Shaping a nanobody to an acidic site on a DUF7716 protein

A surface crowded with carboxylates is a demanding one to bind, because each acidic group gives up water on burial and needs a well-placed partner in return. The site considered here, on a DUF7716 domain-containing protein from Pseudomonas xanthosomatis, mixes many such groups with aromatic side chains. Nothing is measured in a laboratory: the structures are predicted, and each effect is judged from the modelled interface.

Target sequence: MPEFTRISLREALTNVETLDGDHSLYLPQNIALWTAHCLAIVEDPDAFEDYDAWDNPCEMAAIGYRYVLQCDDLISISEHLRETHPAPTYEQLFEAFIFYFENDAFI

Starting nanobody: QVQLVESGGGLVQPGGSLRLSCAASRSISSIQQVGWYRQAPGKERESVASHLRTGYIRYADSVKGRFTISRDNAKNTVYLQMNSLKPEDTAVYYCTTRAPRSPRSSWGQGTQVTVSS

Predicted starting complex, target first:
């Protein structure tokens, strides 16, 4: 089985420039688990062959994870937030991330 | 599934310009991201430009200031205006789209751009 790259959600959101923009972010399906220490999976979507009816890779669904956003979205969220908050805190980045995820719009 | 057809490639001298077009088979107004990638012989595919539905645009550092991506949702068309072309811009250029809430992208078959004197 392929091993997936795992990083904390805090690291993913605070270090977006280290991510490959073409890769995708996966988190546990239960959003209540999306804490700073939660392990996110970052992976090239081309590594997956099978997708479920919700367009989630079957390998992610099997371990209770779901597609959340592309890493390019995360980079864009950070860049947009920095236009008004040049040194954002993790809490500000997380709020912007959640808002974008829920609303398909920048905070 | 969106079908994408690129056009506008060709042979151009250094310093010249080309405009690439990408016609989509269905509405792109709800598409989360449209973009352009390129691949030169023997090299890995690289992102050139992306345009989010939010209006946010990103370019690769190697093309900033020279290339402009735009989308015309009414015509279901994506454009890449390429100015001040250099030999290193020689590649097959692919149009891509990504639907909301999906990690999967749709790709065109590509159009060749060759920059040579």
């Amino acid at each position: 089985m392929p091993e997936f790259t795992r990083i904390s959600l805090r690291e993913a959101l605070t270090n977006v420039e280290t991510l490959d923009g073409d890769h995708s972010l996966y988190l546990p399906q239960n959003i209540a688990l999306w804490t700073a220490h939660c392990l996110a999976i970052v992976e090239d979507p081309d590594a997956f062959e099978d997708y479920d009816a919700w367009d989630n890779p079957c390998e992610m669904a099997a371990i209770g994870y779901r597609y959340v956003l592309q890493c390019d979205d995360l980079i864009s969220i950070s860049e947009h937030l920095r236009e008004t908050h040049p040194a954002p805190t993790y809490e500000q980045l997380f709020e912007a991330f959640i808002f974008y995820f829920e609303n398909d719009a920048f905070i | 599934q969106v079908q994408l057809v690129e056009s506008g490639g060709g042979l151009v001298q250094p310093g010249g310009s080309l405009r690439l077009s990408c016609a989509a088979s269905r509405s792109i107004s709800s598409i989360q991201q449209v973009g352009w990638y390129r691949q030169a012989p023997g090299k890995e595919r690289e992102s050139v430009a992306s345009h989010l539905r939010t209006g946010y645009i990103r370019y690769a550092d190697s093309v900033k200031g020279r290339f402009t991506i735009s989308r015309d949702n009414a015509k279901n068309t994506v454009y890449l205006q390429m100015n001040s072309l250099k030999p290193e811009d020689t590649a097959v250029y692919y149009c891509t789209t990504r639907a909301p809430r999906s990690p999967r992208s749709s790709w065109g078959q590509g159009t060749q751009v060759t920059v040579s004197s």

Numbering is sequential along each chain and follows no antibody scheme. Replacements are always in the nanobody, and each round modifies the best design so far, called the template.

Round 1 changes S to L at position 105, a CDR3 site with no steady target contact. Predicted affinity rises, and the replacement enters the template. The leucine has no steady partner either. Binder R58 trades bonds to target S76 and E79 for a salt bridge with D22, but the contacts do not clearly explain the gain.

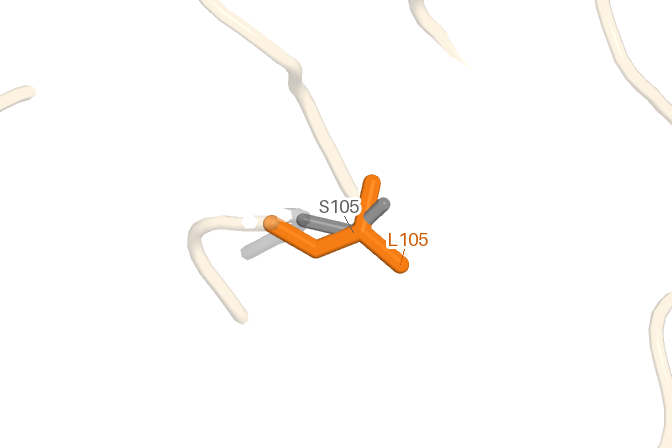
S to L at position 105 has no target residue close enough to draw; close-ups show old side chains in gray, new ones in orange and target residues in blue. These views use one predicted model apiece and draw its polar contacts as dashes; only those that persist from model to model count as bonds in the text.

Round 2 combines Q to V at position 32 in CDR1 with L to N at 52 and T to R at 54 in CDR2. The glutamine hydrogen-bonds to target Y100, the leucine lies against D73, and the threonine against Y100 and F106. Predicted affinity falls sharply. The valine meets target Q70, the asparagine bonds to D72, and the arginine pairs with D72 and E79. These polar gains may not repay the lost aromatic contacts.

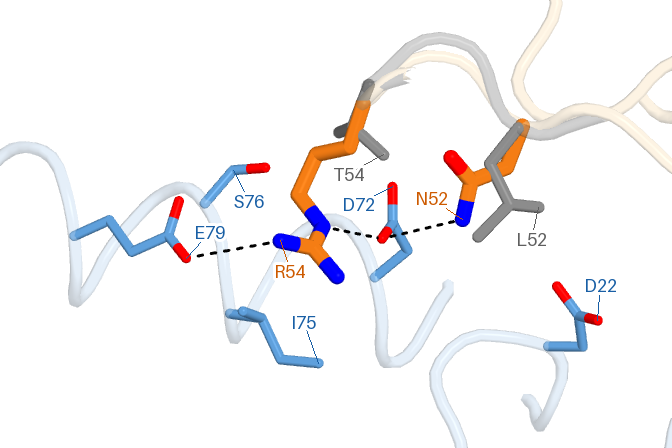
T to R at position 54 and L to N at 52 appear with target D22, D72, S76 and E79.

Round 3 alters CDR1: S to D at position 30, Q to E at 32 and Q to L at 33. The serine has no steady partner, Q32 bonds to target Y100, and Q33 grazes target Q70 and D72. The set is expected to reduce affinity greatly. No reliable complex emerges, perhaps because the added acids repel an acidic surface.

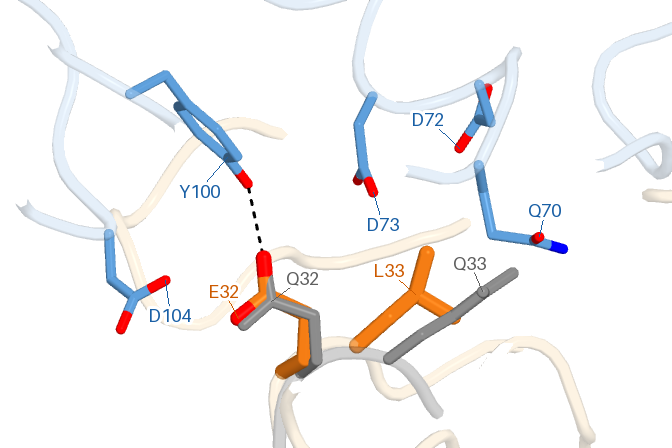
Q to E at position 32 and Q to L at 33 are drawn with target Q70, D72, D73 and Y100.

Round 4 alters CDR2: L to Y at position 52, T to S at 54 and Y to H at 56. The old residues rest, respectively, on target D73, on Y100 and F106, and on S76 and E79. The combination is expected to enhance affinity and becomes the template. In a shifted pose, the tyrosine covers target G21, D22, Q70 and D72 and bonds to both the backbone and side chain of D22. The serine bonds to target D72, and the histidine to D72 and E79. Binder Q32 leaves target Y100 for Q70, while binder Q33 engages D22 and Q70. This network of donors plausibly suits the carboxylates, though no single replacement can be credited.

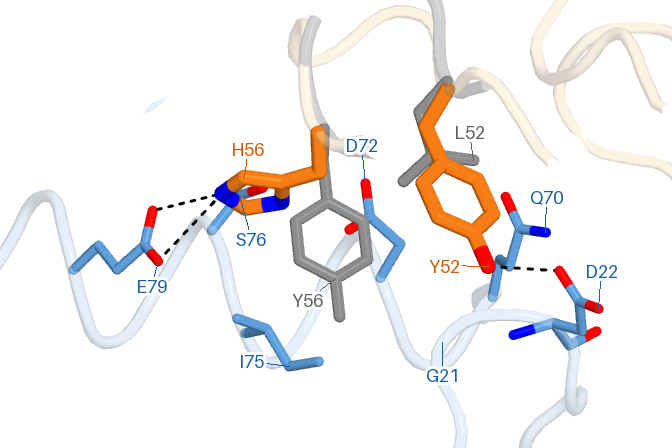
Y to H at position 56 and L to Y at 52 are shown with target G21, D22, Q70, D72 and E79.

Round 5 makes R to K at position 58 in CDR2, with P to F at 103 and R to M at 104 in CDR3. R58 pairs with target D20 and D22, the proline sits on P57 and Y67, and R104 lies on target Y51 while pairing with D55. Predicted affinity falls steeply, and the model cannot place the binder with confidence. Losing the charge at 104 is one possible cause.

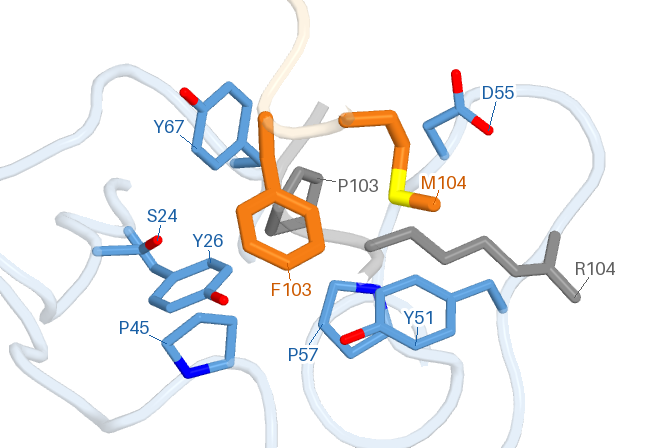
P to F at position 103 and R to M at 104 appear with target Y51, D55, P57 and Y67.

Round 6 brings Q to K at position 32, S to K at 50 in CDR2 and R to E at 104. The glutamine bonds to target Q70 and D73, the serine to D22, and the arginine contacts Y51 and D55. A large fall in affinity is predicted, with no dependable pose. Among other possible causes, the glutamate would face target D55 with like charge.

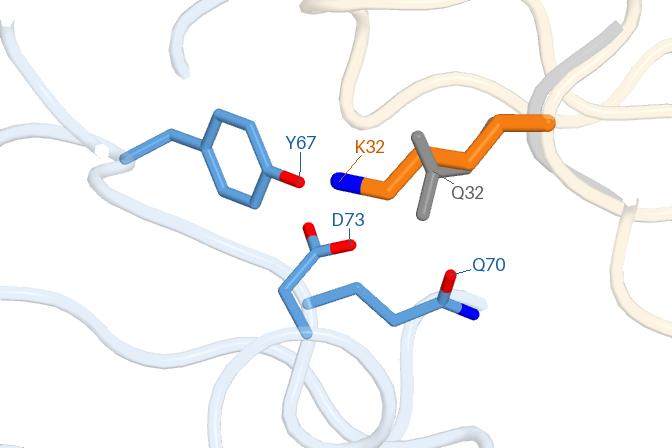
Q to K at position 32 is overlaid on the earlier pose with target Y67, Q70 and D73.

Round 7 changes R to W at position 101 and S to R at 102. This CDR3 arginine bonds to the backbone of target F101 and pairs with target D104, while the serine bonds to D55. The pair is expected to reduce affinity severely. Docking becomes uncertain, possibly because a salt bridge is removed and a small donor becomes bulky.

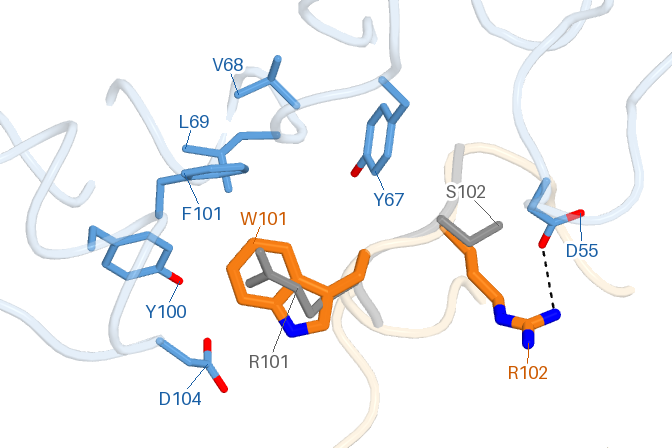
R to W at position 101 and S to R at 102 are drawn with target D55, Y67, F101 and D104.

Round 8 changes I to M at position 31 in CDR1 and A to E at 99 in CDR3, neither in steady contact with the target. Predicted affinity rises, and both are carried forward. The new side chains also lack steady partners, so contacts offer no explanation.

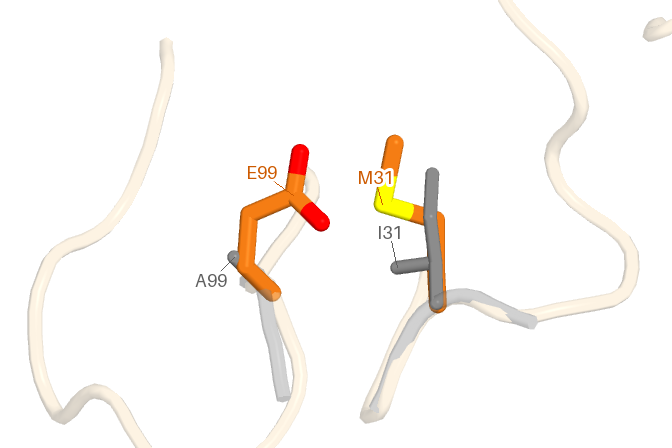
I to M at position 31 and A to E at 99 have no target residue close enough to draw.

Round 9 pairs S to D at position 50 with R to I at 98 in CDR3. The serine bonds to target D22; the arginine bonds to the D22 backbone, S24 and Y67 and lies against Q70. Predicted affinity falls. The isoleucine reaches target P45 but cannot hydrogen-bond through its side chain, and the aspartate brings like charge close to D22, which loses bonds from binder Q33 and Y52. Either change could be responsible.

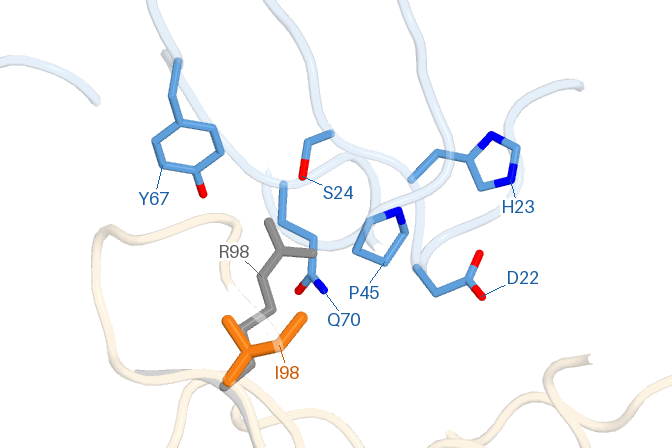
R to I at position 98 is shown with target D22, S24, P45, Y67 and Q70.

Round 10 changes only S to G at position 54, where the hydroxyl bonds to target D72. This is expected to reduce affinity greatly. The glycine makes no steady contact, the pose shifts, and binder Q32 leaves target Q70 and D73 for Y100 and D104. The serine probably helps hold the arrangement reached in round 4.

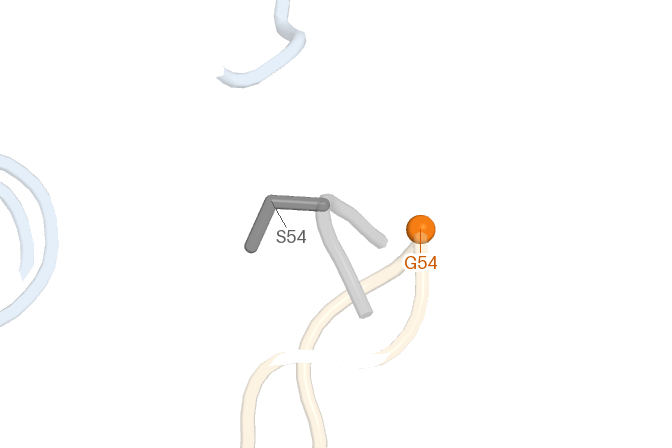
S to G at position 54 is shown with the old binder overlaid on the new pose and no target residue close enough to draw.

Round 11 makes Q to R at position 33 and R to H at 58. The glutamine bonds to target D22 and Q70, and the arginine pairs with D20 and D22. Predicted affinity drops far below the template's. The binder shifts, the new arginine pairing with target D72 and the histidine bonding to E79. Both positions abandon target D22, which may be the costly part.

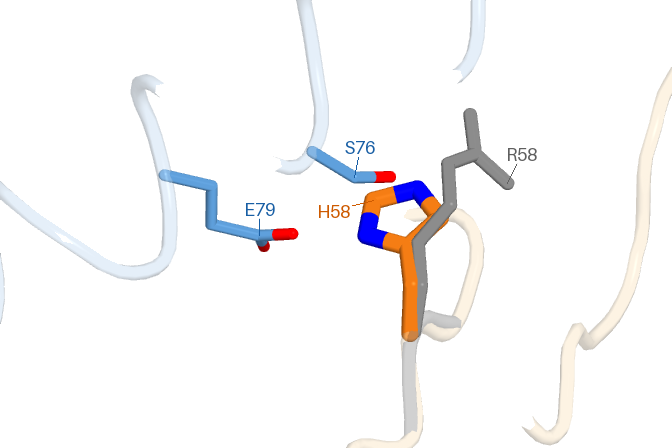
R to H at position 58 appears with target S76 and E79.

Round 12 changes R to Y at position 104, which contacts target Y51 and D55, and L to A at 105, which by now rests on target P45. The predicted loss of affinity is large. In a different pose, the tyrosine only brushes its two partners and the alanine has none, suggesting that this end of CDR3 loses its hold.

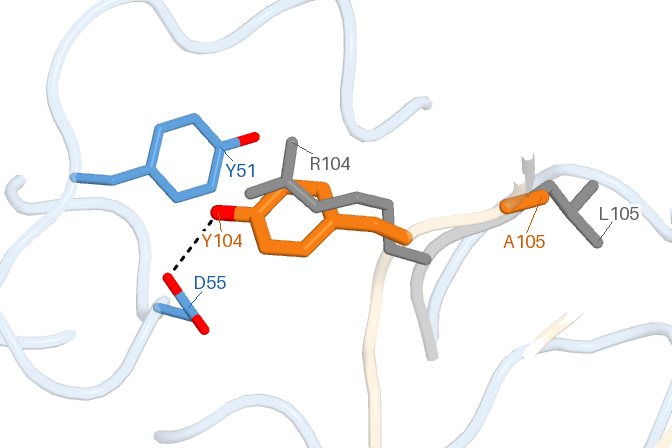
R to Y at position 104 and L to A at 105 are drawn with target Y51 and D55.

Round 13 changes R to T at position 104 alone, again at the contact with target Y51 and D55. Predicted affinity falls heavily, and no credible pose remains. Arginine's reach and positive charge both appear useful here, consistent with the designs carrying methionine, glutamate or tyrosine.

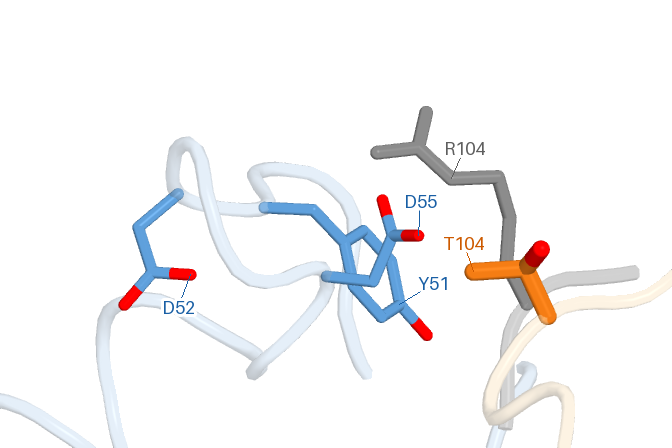
R to T at position 104 is shown with target Y51, D52 and D55.

Round 14 combines Q to K at position 32, which bonds to target Q70 and D73, with L to R at 105, which lies on P45. Together they are expected to reduce affinity sharply. The lysine pairs with target D73 and D104 and the arginine with D46, but framework residues Y37 and R45 lose their contacts with target D44 and D46. The new salt bridges may come at the expense of established interactions.

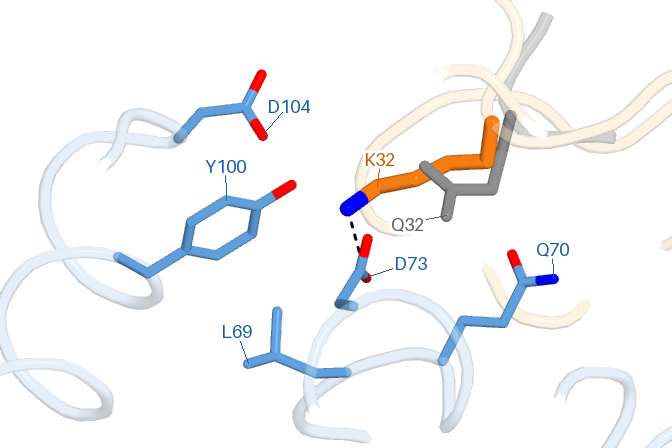
Q to K at position 32 appears with target Q70, D73, Y100 and D104.

Round 15 tests Q to K at position 32 by itself, again replacing the amide bonded to target Q70 and D73. Predicted affinity falls steeply. The lysine pairs with target D73 but gives up Q70, while binder Y37 loses target D44 and binder R58 no longer lies against D20 and D22. An amide, able both to donate and accept hydrogen bonds, seems to fit better than a charge.

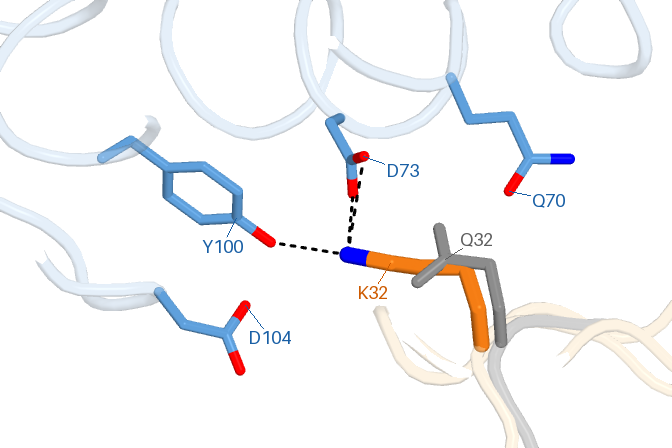
Q to K at position 32 is drawn with target Q70, D73, Y100 and D104.

Round 16 makes Q to L at position 32 and Y to L at 52. The glutamine bonds to target Q70 and D73, and the tyrosine bonds to D22 while covering G21, Q70 and D72. The pair is expected to reduce affinity greatly. Both leucines keep some packing but lose the hydrogen bonds, suggesting that shape alone is insufficient on this polar patch.

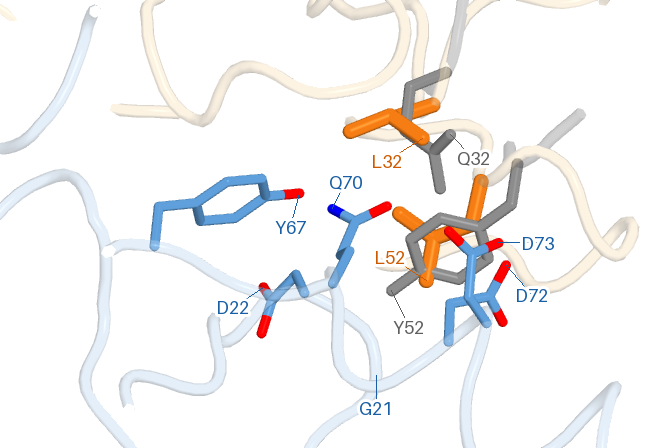
Y to L at position 52 and Q to L at 32 are shown with target G21, D22, Q70, D72 and D73.

The best design is the template from round 8, carrying M31, Y52, S54, H56, E99 and L105. Its interface is modelled with confidence, and its predicted affinity is far above that of the starting nanobody.

Final nanobody: QVQLVESGGGLVQPGGSLRLSCAASRSISSMQQVGWYRQAPGKERESVASHYRSGHIRYADSVKGRFTISRDNAKNTVYLQMNSLKPEDTAVYYCTTREPRSPRLSWGQGTQVTVSS

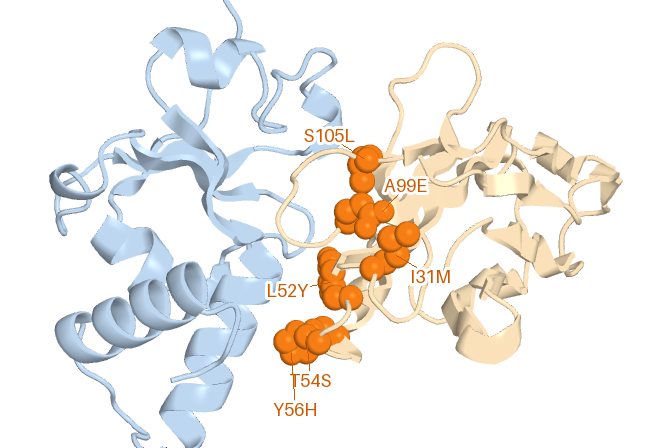
The whole complex shows the target in pale blue, the binder in pale orange and the side chains that differ from the start as orange spheres.

The predictions favor neutral hydrogen-bonding groups at the center of this site: glutamine at 32 for target Q70 and D73, glutamine at 33, serine at 50 and tyrosine at 52 around target D22, and serine at 54 with histidine at 56 toward target D72 and E79. They favor arginine at 58 for target D20 and D22, at 98 for S24 and Y67, at 101 for target D104, and at 104 for Y51 and D55. Binder S102, P103 and L105 complete the CDR3 contact. Single replacements support Q32, S54 and R104 most directly, while the other side chains are mostly judged in groups. The predictions disfavor acids facing target carboxylates, hydrophobic replacements for bonded polar groups, and positive charge added merely because the target is acidic.